A binder for this site on the DUF86 domain-containing protein from Mycolicibacterium must satisfy several kinds of chemistry at once. Helices present nonpolar side chains among histidines and basic residues, while neighbouring loops offer backbone hydrogen bonds and acidic groups. Covering the nonpolar surface displaces water, so any polar group buried with it needs a new partner. Here a 64-residue minibinder is edited against that surface. All structures, and all gains, losses and ties in affinity, are computed rather than measured.

Target sequence: MGLNSVQRERICGHLEFGVSRLRDLKASDVPSRAALENVDVLDAVLMKLQGAGESLHGVERAVNPKRKEDSKDPHYLDVRYPSEHWKGARHLRNIISHGYVTVDNDIVWDVIQNHVDGLIADMIAVIRDLSP

Starting binder sequence: MSSNWPGAQLTKFRNREGRLVYQVIRFEDDGSDKGELDLETEDYAEARRRAEELRREYLERRRR

Backbone model:
Amino acid sequence: MGLNSVQRERICGHLEFGVSRLRDLKASDVPSRAALENVDVLDAVLMKLQGAGESLHGVERAVNPKRKEDSKDPHYLDVRYPSEHWKGARHLRNIISHGYVTVDNDIVWDVIQNHVDGLIADMIAVIRDLSP
Amino acid sequence: MSSNWPGAQLTKFRNREGRLVYQVIRFEDDGSDKGELDLETEDYAEARRRAEELRREYLERRRR
């Protein structure tokens, strides 16, 4: 899929925002699973994970601005830069955005411990590939 | 341990009686990112097993 320079800049901007949110999460240095029982800690973590997932939707909007909300077509990132982390982050963002339920703390802790670094790395790899 | 990323998510809420209820949300391997309620139970171990099963099925479909 060919991108013009405006699309590349927008994609990189969205991904840089997502990386910034995830780096803020890492810098908050959540010390344990039990820390997530404090609702203020949990909400801050969820907000940053949601921001990262939003950045991935922003990438798709930059590529496909007319995409319908319920489209089943694959996202640009899933095709061009395959990674388990894209759908993981978007699925988690979907749950967080509903607002009336809470993601299970064991799930949140597992994401922090096992997936945030990989998500950051994959976002950075795309930024580097798209930068001149 | 078991992967919780992507394909299924586990959520919780307290019902009107104050009991903790778990929900397993299933996702299709497509671009819609829509989640659908698959299981609702007060039994955490049951919810965990179901979420793990759905993730395994999701990952298997991706490898097709």

Each mutant is built on, and compared with, the best design so far, called the reference.

The first mutant, T11A+Y44K, is predicted to bind more tightly than the starting design. Binder position 11, on the first strand, touches target V101 as either threonine or alanine. On the binder's helix, Y44 hydrogen-bonds to target D104 and D106, whereas K44 forms salt bridges with both. This charge pairing plausibly outweighs the proximity of target R33, although neither edit is tested alone. Both pass into the reference.

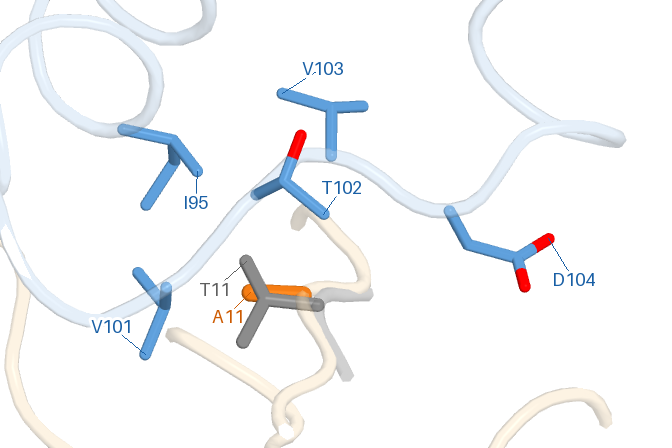
T11A is shown near target I95 and V101 to D104, with the old side chain gray, the new one orange and target residues blue. Throughout, dashed lines are the polar contacts of just the one model drawn; the text follows the consensus of the predictions, so the two can differ.

Predicted affinity for the F13H mutant stays about the same. Either ring at this first-strand position rests against target V101, though binder L10 loses touch with target I107. The reference keeps phenylalanine.

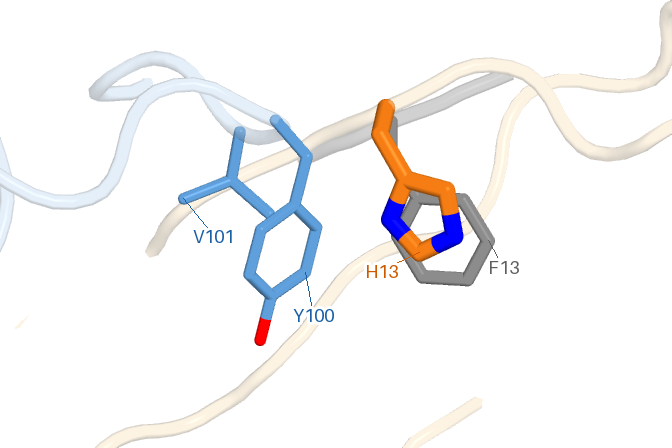
F13H is shown with target Y100 and V101.

With Q9L, modelled binding holds roughly steady, and the edit is not retained. On the first strand, glutamine lies against target I95, while leucine meets H91 and L92. Binder D33 gains a hydrogen bond to target H91, but binder G7 and Y58 lose their contacts with it, and binder P6 leaves target K87. These changes may cancel.

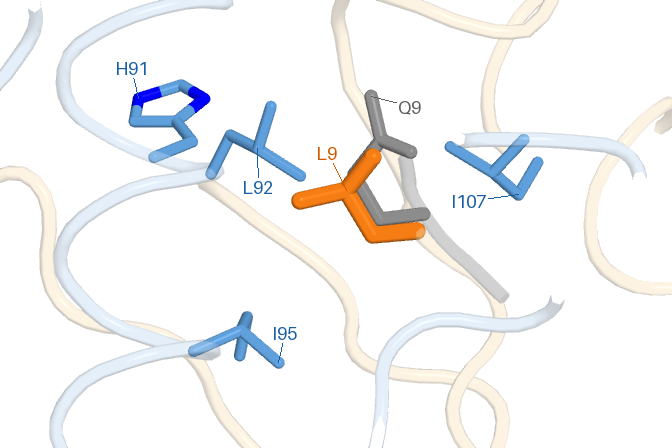
Q9L is shown with target H91, L92, I95 and I107.

For Q9R, the predicted outcome is a large loss of affinity. The complex cannot be modelled reliably, so nothing can be said of the contacts replacing glutamine's with target I95. A long, charged side chain is probably ill suited to this largely nonpolar patch.

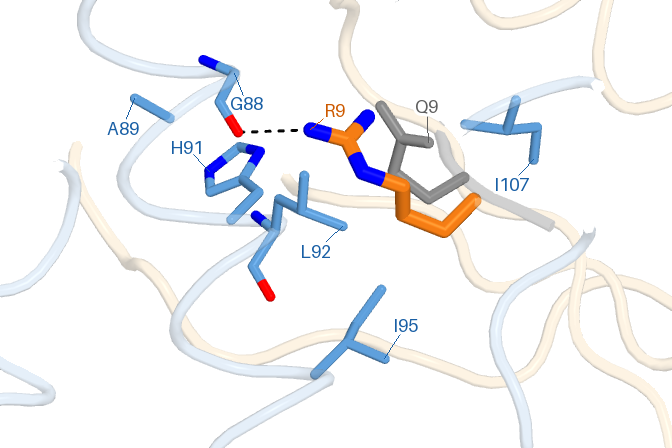
Q9R is shown with target G88, A89, H91, L92, I95 and I107.

G7S+K34L makes predicted binding weaker. Both positions lie in binder loops, and residue 34 contacts target D70 before and after. The backbone hydrogen bond from G7 to target H91 disappears, as do the contacts of binder P6 with target K87 and binder Y58 with H91. Serine may disturb the loop, but removing a positive charge beside D70 could also contribute.

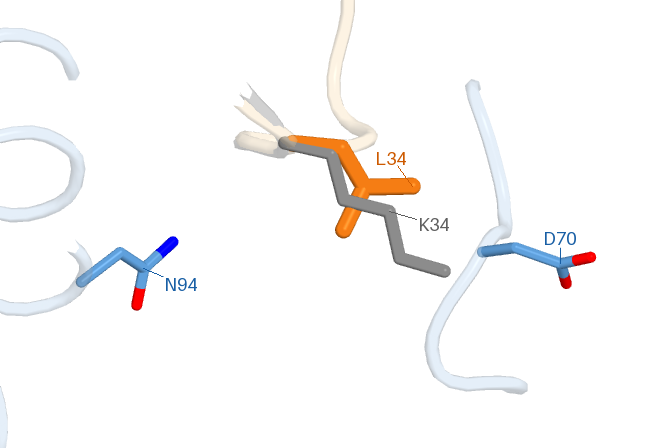
K34L is shown with target D70 and N94.

The P6K mutant is predicted to be a far looser binder than the reference. Proline, in the N-terminal loop, sits against target K87 and G88, whereas lysine yields no dependable arrangement of the complex. Its length and its positive charge next to K87 are both plausible causes.

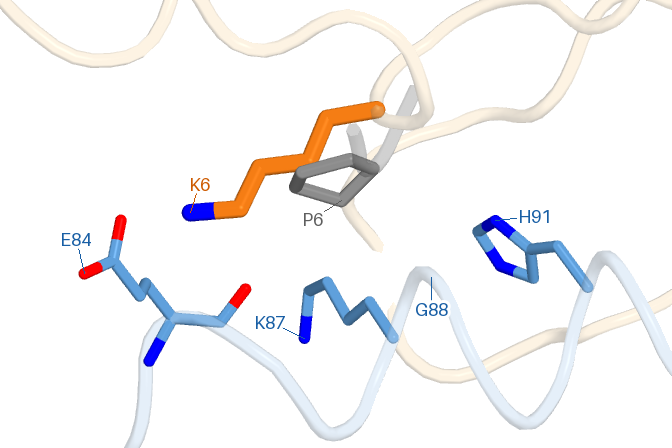
P6K is shown with target E84, K87, G88 and H91.

Predicted affinity falls sharply for D30Q. The loop aspartate lies against target K72, but glutamine finds no lasting partner. Binder D29 trades its salt bridge with target K87 for a backbone hydrogen bond, and binder P6 and G7 lose their contacts, although binder D33 gains a hydrogen bond to target H75. The negative charge may help position this loop on a basic surface.

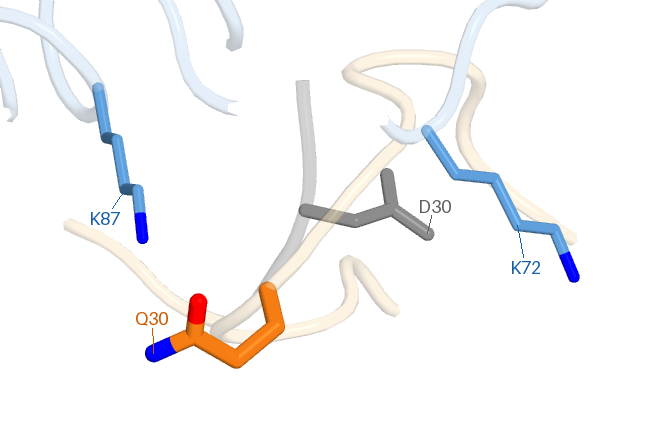
D30Q is shown with target K72 and K87.

With F27M, modelled binding deteriorates. Phenylalanine, in the loop after the second strand, covers target H91, N94 and I95, while methionine keeps only H91 of these and reaches toward K87. New hydrogen bonds form to target K87 and H75, but binder P6, G7 and K12 all lose contacts. A rigid, flat ring seems to seat better on this helix than a flexible chain.

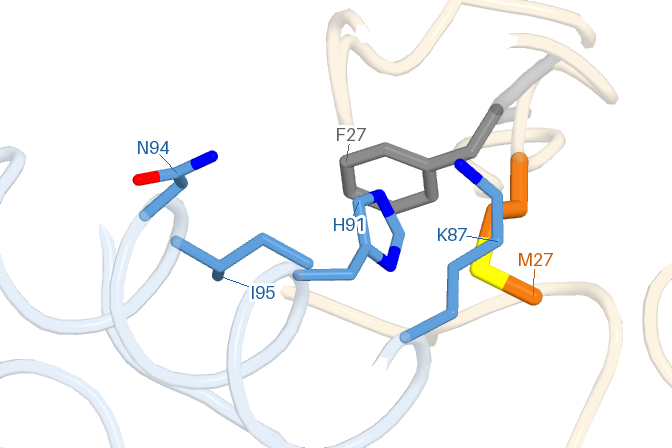
F27M is shown with target K87, H91, N94 and I95.

For Y22A, the prediction is a large loss of affinity, with no trustworthy model of the complex. This second-strand tyrosine only grazes target D104, so its interface contacts do not explain the result. It may instead support the binder's own fold.

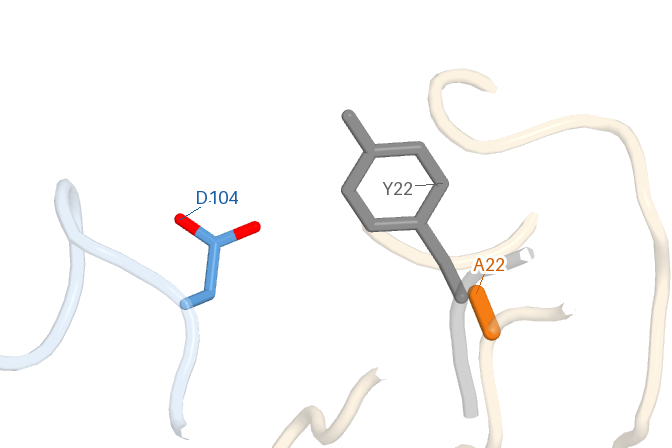
Y22A is shown with target D104.

G7P+K44F weakens predicted binding. Proline, which constrains the backbone and lacks an amide hydrogen, loses the bond that G7 makes to target H91. Phenylalanine merely brushes target D104 and D106, where lysine forms salt bridges, and the bridge from binder R48 to D106 also goes. Either edit could account for the decline.

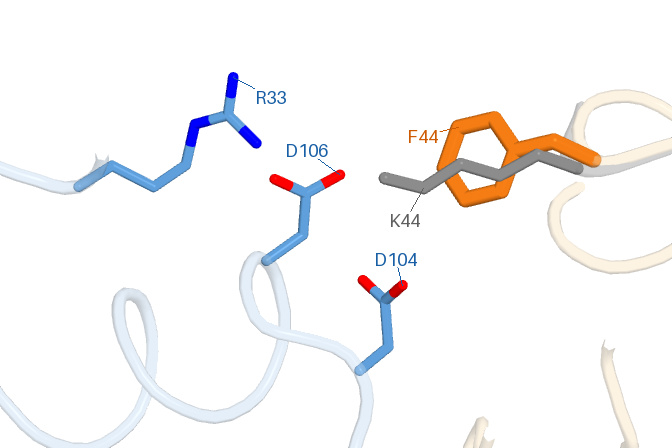
K44F is shown with target R33, D104 and D106.

The I25Y mutant is predicted to bind more tightly than the reference and replaces it. From the second strand, tyrosine keeps isoleucine's contact with target I95 and extends to H98. Binder G35 also gains a backbone hydrogen bond to target N94, while binder S32 loses its packing against target K72. The larger ring probably helps by covering surface that isoleucine cannot reach.

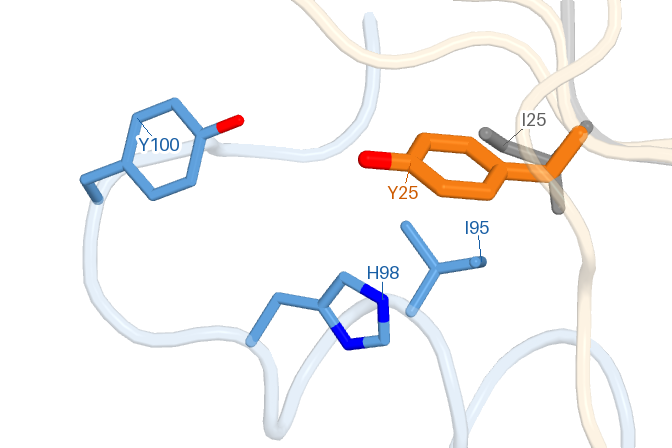
I25Y is shown with target I95, H98 and Y100.

Predicted affinity goes down for W5F+D29E. Tryptophan in the N-terminal loop occupies a pocket lined by target H85, G88, A89, L92, V111, H115 and L119, and hydrogen-bonds to H85. Phenylalanine, smaller and without a ring NH, gives up that bond and the contact with L119. Glutamate at binder position 29 meets target K87 through a backbone hydrogen bond in place of aspartate's salt bridge. The two effects cannot be separated.

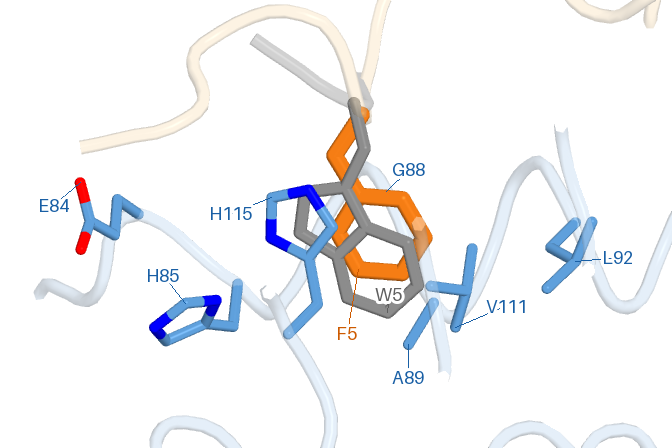
W5F is shown with target E84, H85, G88, A89, L92, V111 and H115.

With W5H, modelled binding deteriorates severely, and no reliable placement of the binder emerges. Histidine can donate a hydrogen bond, but it is probably too small and polar to fill the pocket that tryptophan spans from target H85 to L119.

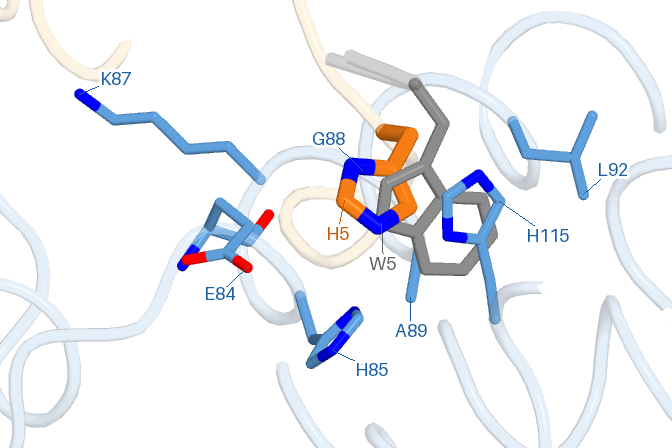
W5H is shown laid onto the earlier design's pose, with target E84, H85, K87, G88, A89, L92 and H115.

For P6A, the predicted outcome is a gain of affinity, and the edit joins the reference. Alanine keeps the contact with target K87 but gives up G88, while binder S3 gains a backbone hydrogen bond to target H115. Releasing proline's constraint may let the loop settle more favorably, without the bulk and charge that lysine brings.

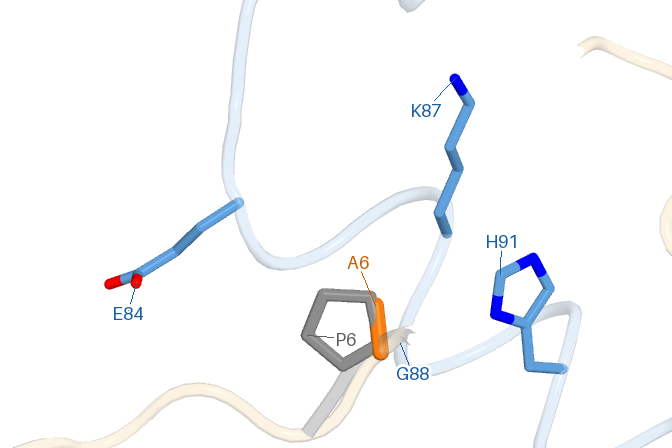
P6A is shown with target E84, K87, G88 and H91.

Q9L+R63A makes predicted binding weaker. Binder position 63, near the helix end, has no persistent target contact in either form. Q9 now touches target L92 and I95, and leucine adds H91 and I107. However, binder S3 loses its bond to target H115, and binder W5 loses both its hydrogen bond to target H85 and its contact with L119.

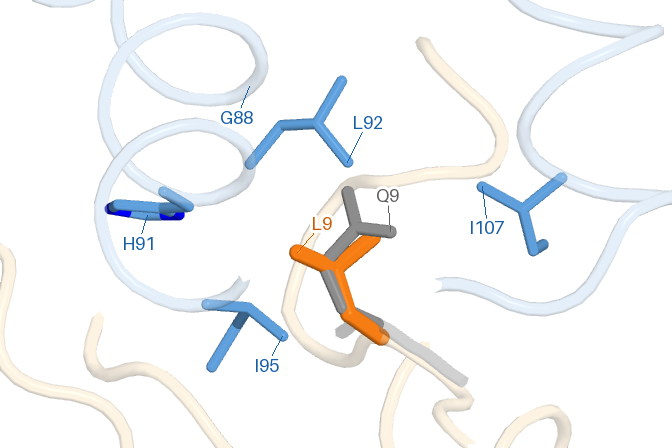
Q9L is shown with target G88, H91, L92, I95 and I107.

Q9L alone is also predicted to give a looser binder than the reference. Leucine contacts target H91, L92 and I95, and the same S3 and W5 interactions vanish, so R63A is not needed for the loss. The edit is neutral before I25Y and P6A are adopted, which suggests that leucine conflicts with the way the N-terminal loop now sits.

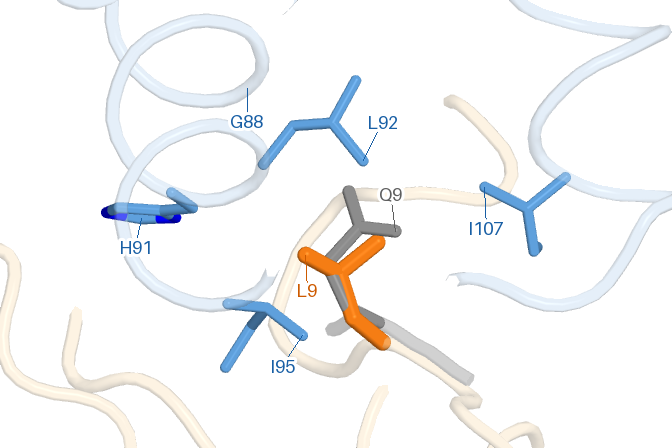
Q9L is shown on its own, with target G88, H91, L92, I95 and I107.

Predicted affinity for F13H, made on this later reference, stays about the same. Histidine again preserves the contact with target V101, suggesting that the position tolerates a more polar ring. The edit is not adopted.

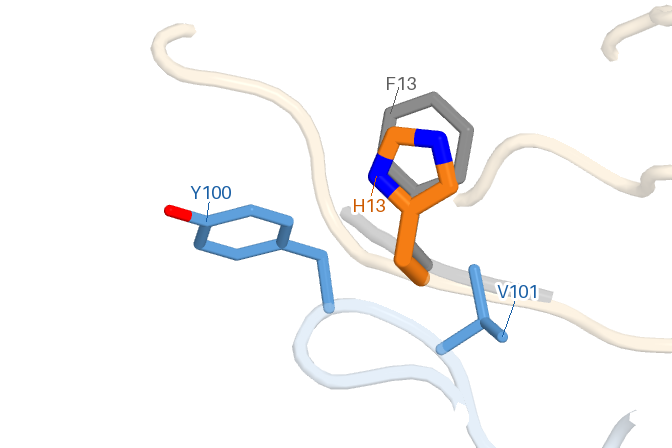
F13H is shown with target Y100 and V101.

The best design overall is therefore P6A+T11A+I25Y+Y44K. It is predicted to bind far better than the starting design, and its interface is modelled with confidence.

Final binder sequence: MSSNWAGAQLAKFRNREGRLVYQVYRFEDDGSDKGELDLETEDKAEARRRAEELRREYLERRRR

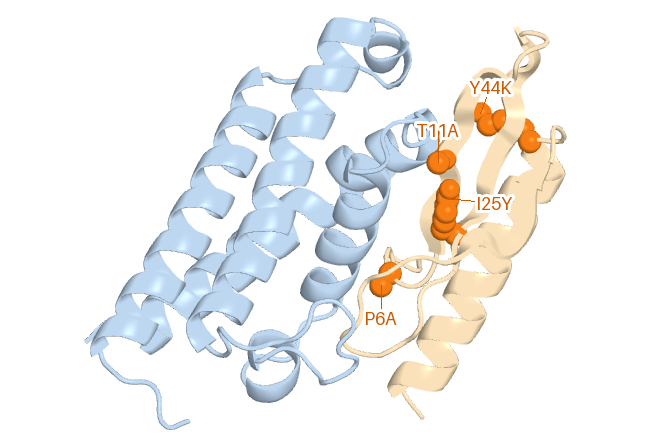
The final complex is shown with the target pale blue, the binder pale orange and the side chains that differ from the start as orange spheres.

For this target, the predictions favor tryptophan at binder position 5, filling the pocket and hydrogen-bonding to target H85, followed by a small alanine at 6 and probably glycine at 7. Aromatic rings at binder positions 25 and 27 cover the target from H91 to H98, with glutamine preferred at 9. The backbones of binder L10 and K12 pair with target D104 and T102, while binder position 13 accepts either ring tried. Charges are best matched locally, with binder D29, D30 and D33 facing target K87, K72 and R90, and binder K44 and R48 facing the acidic D104 and D106 patch. The predictions weigh against a smaller ring at binder position 5, long cationic side chains at 6 or 9, methionine at 27, loss of the aspartate at 30, and trimming Y22 to alanine, however little it touches the target.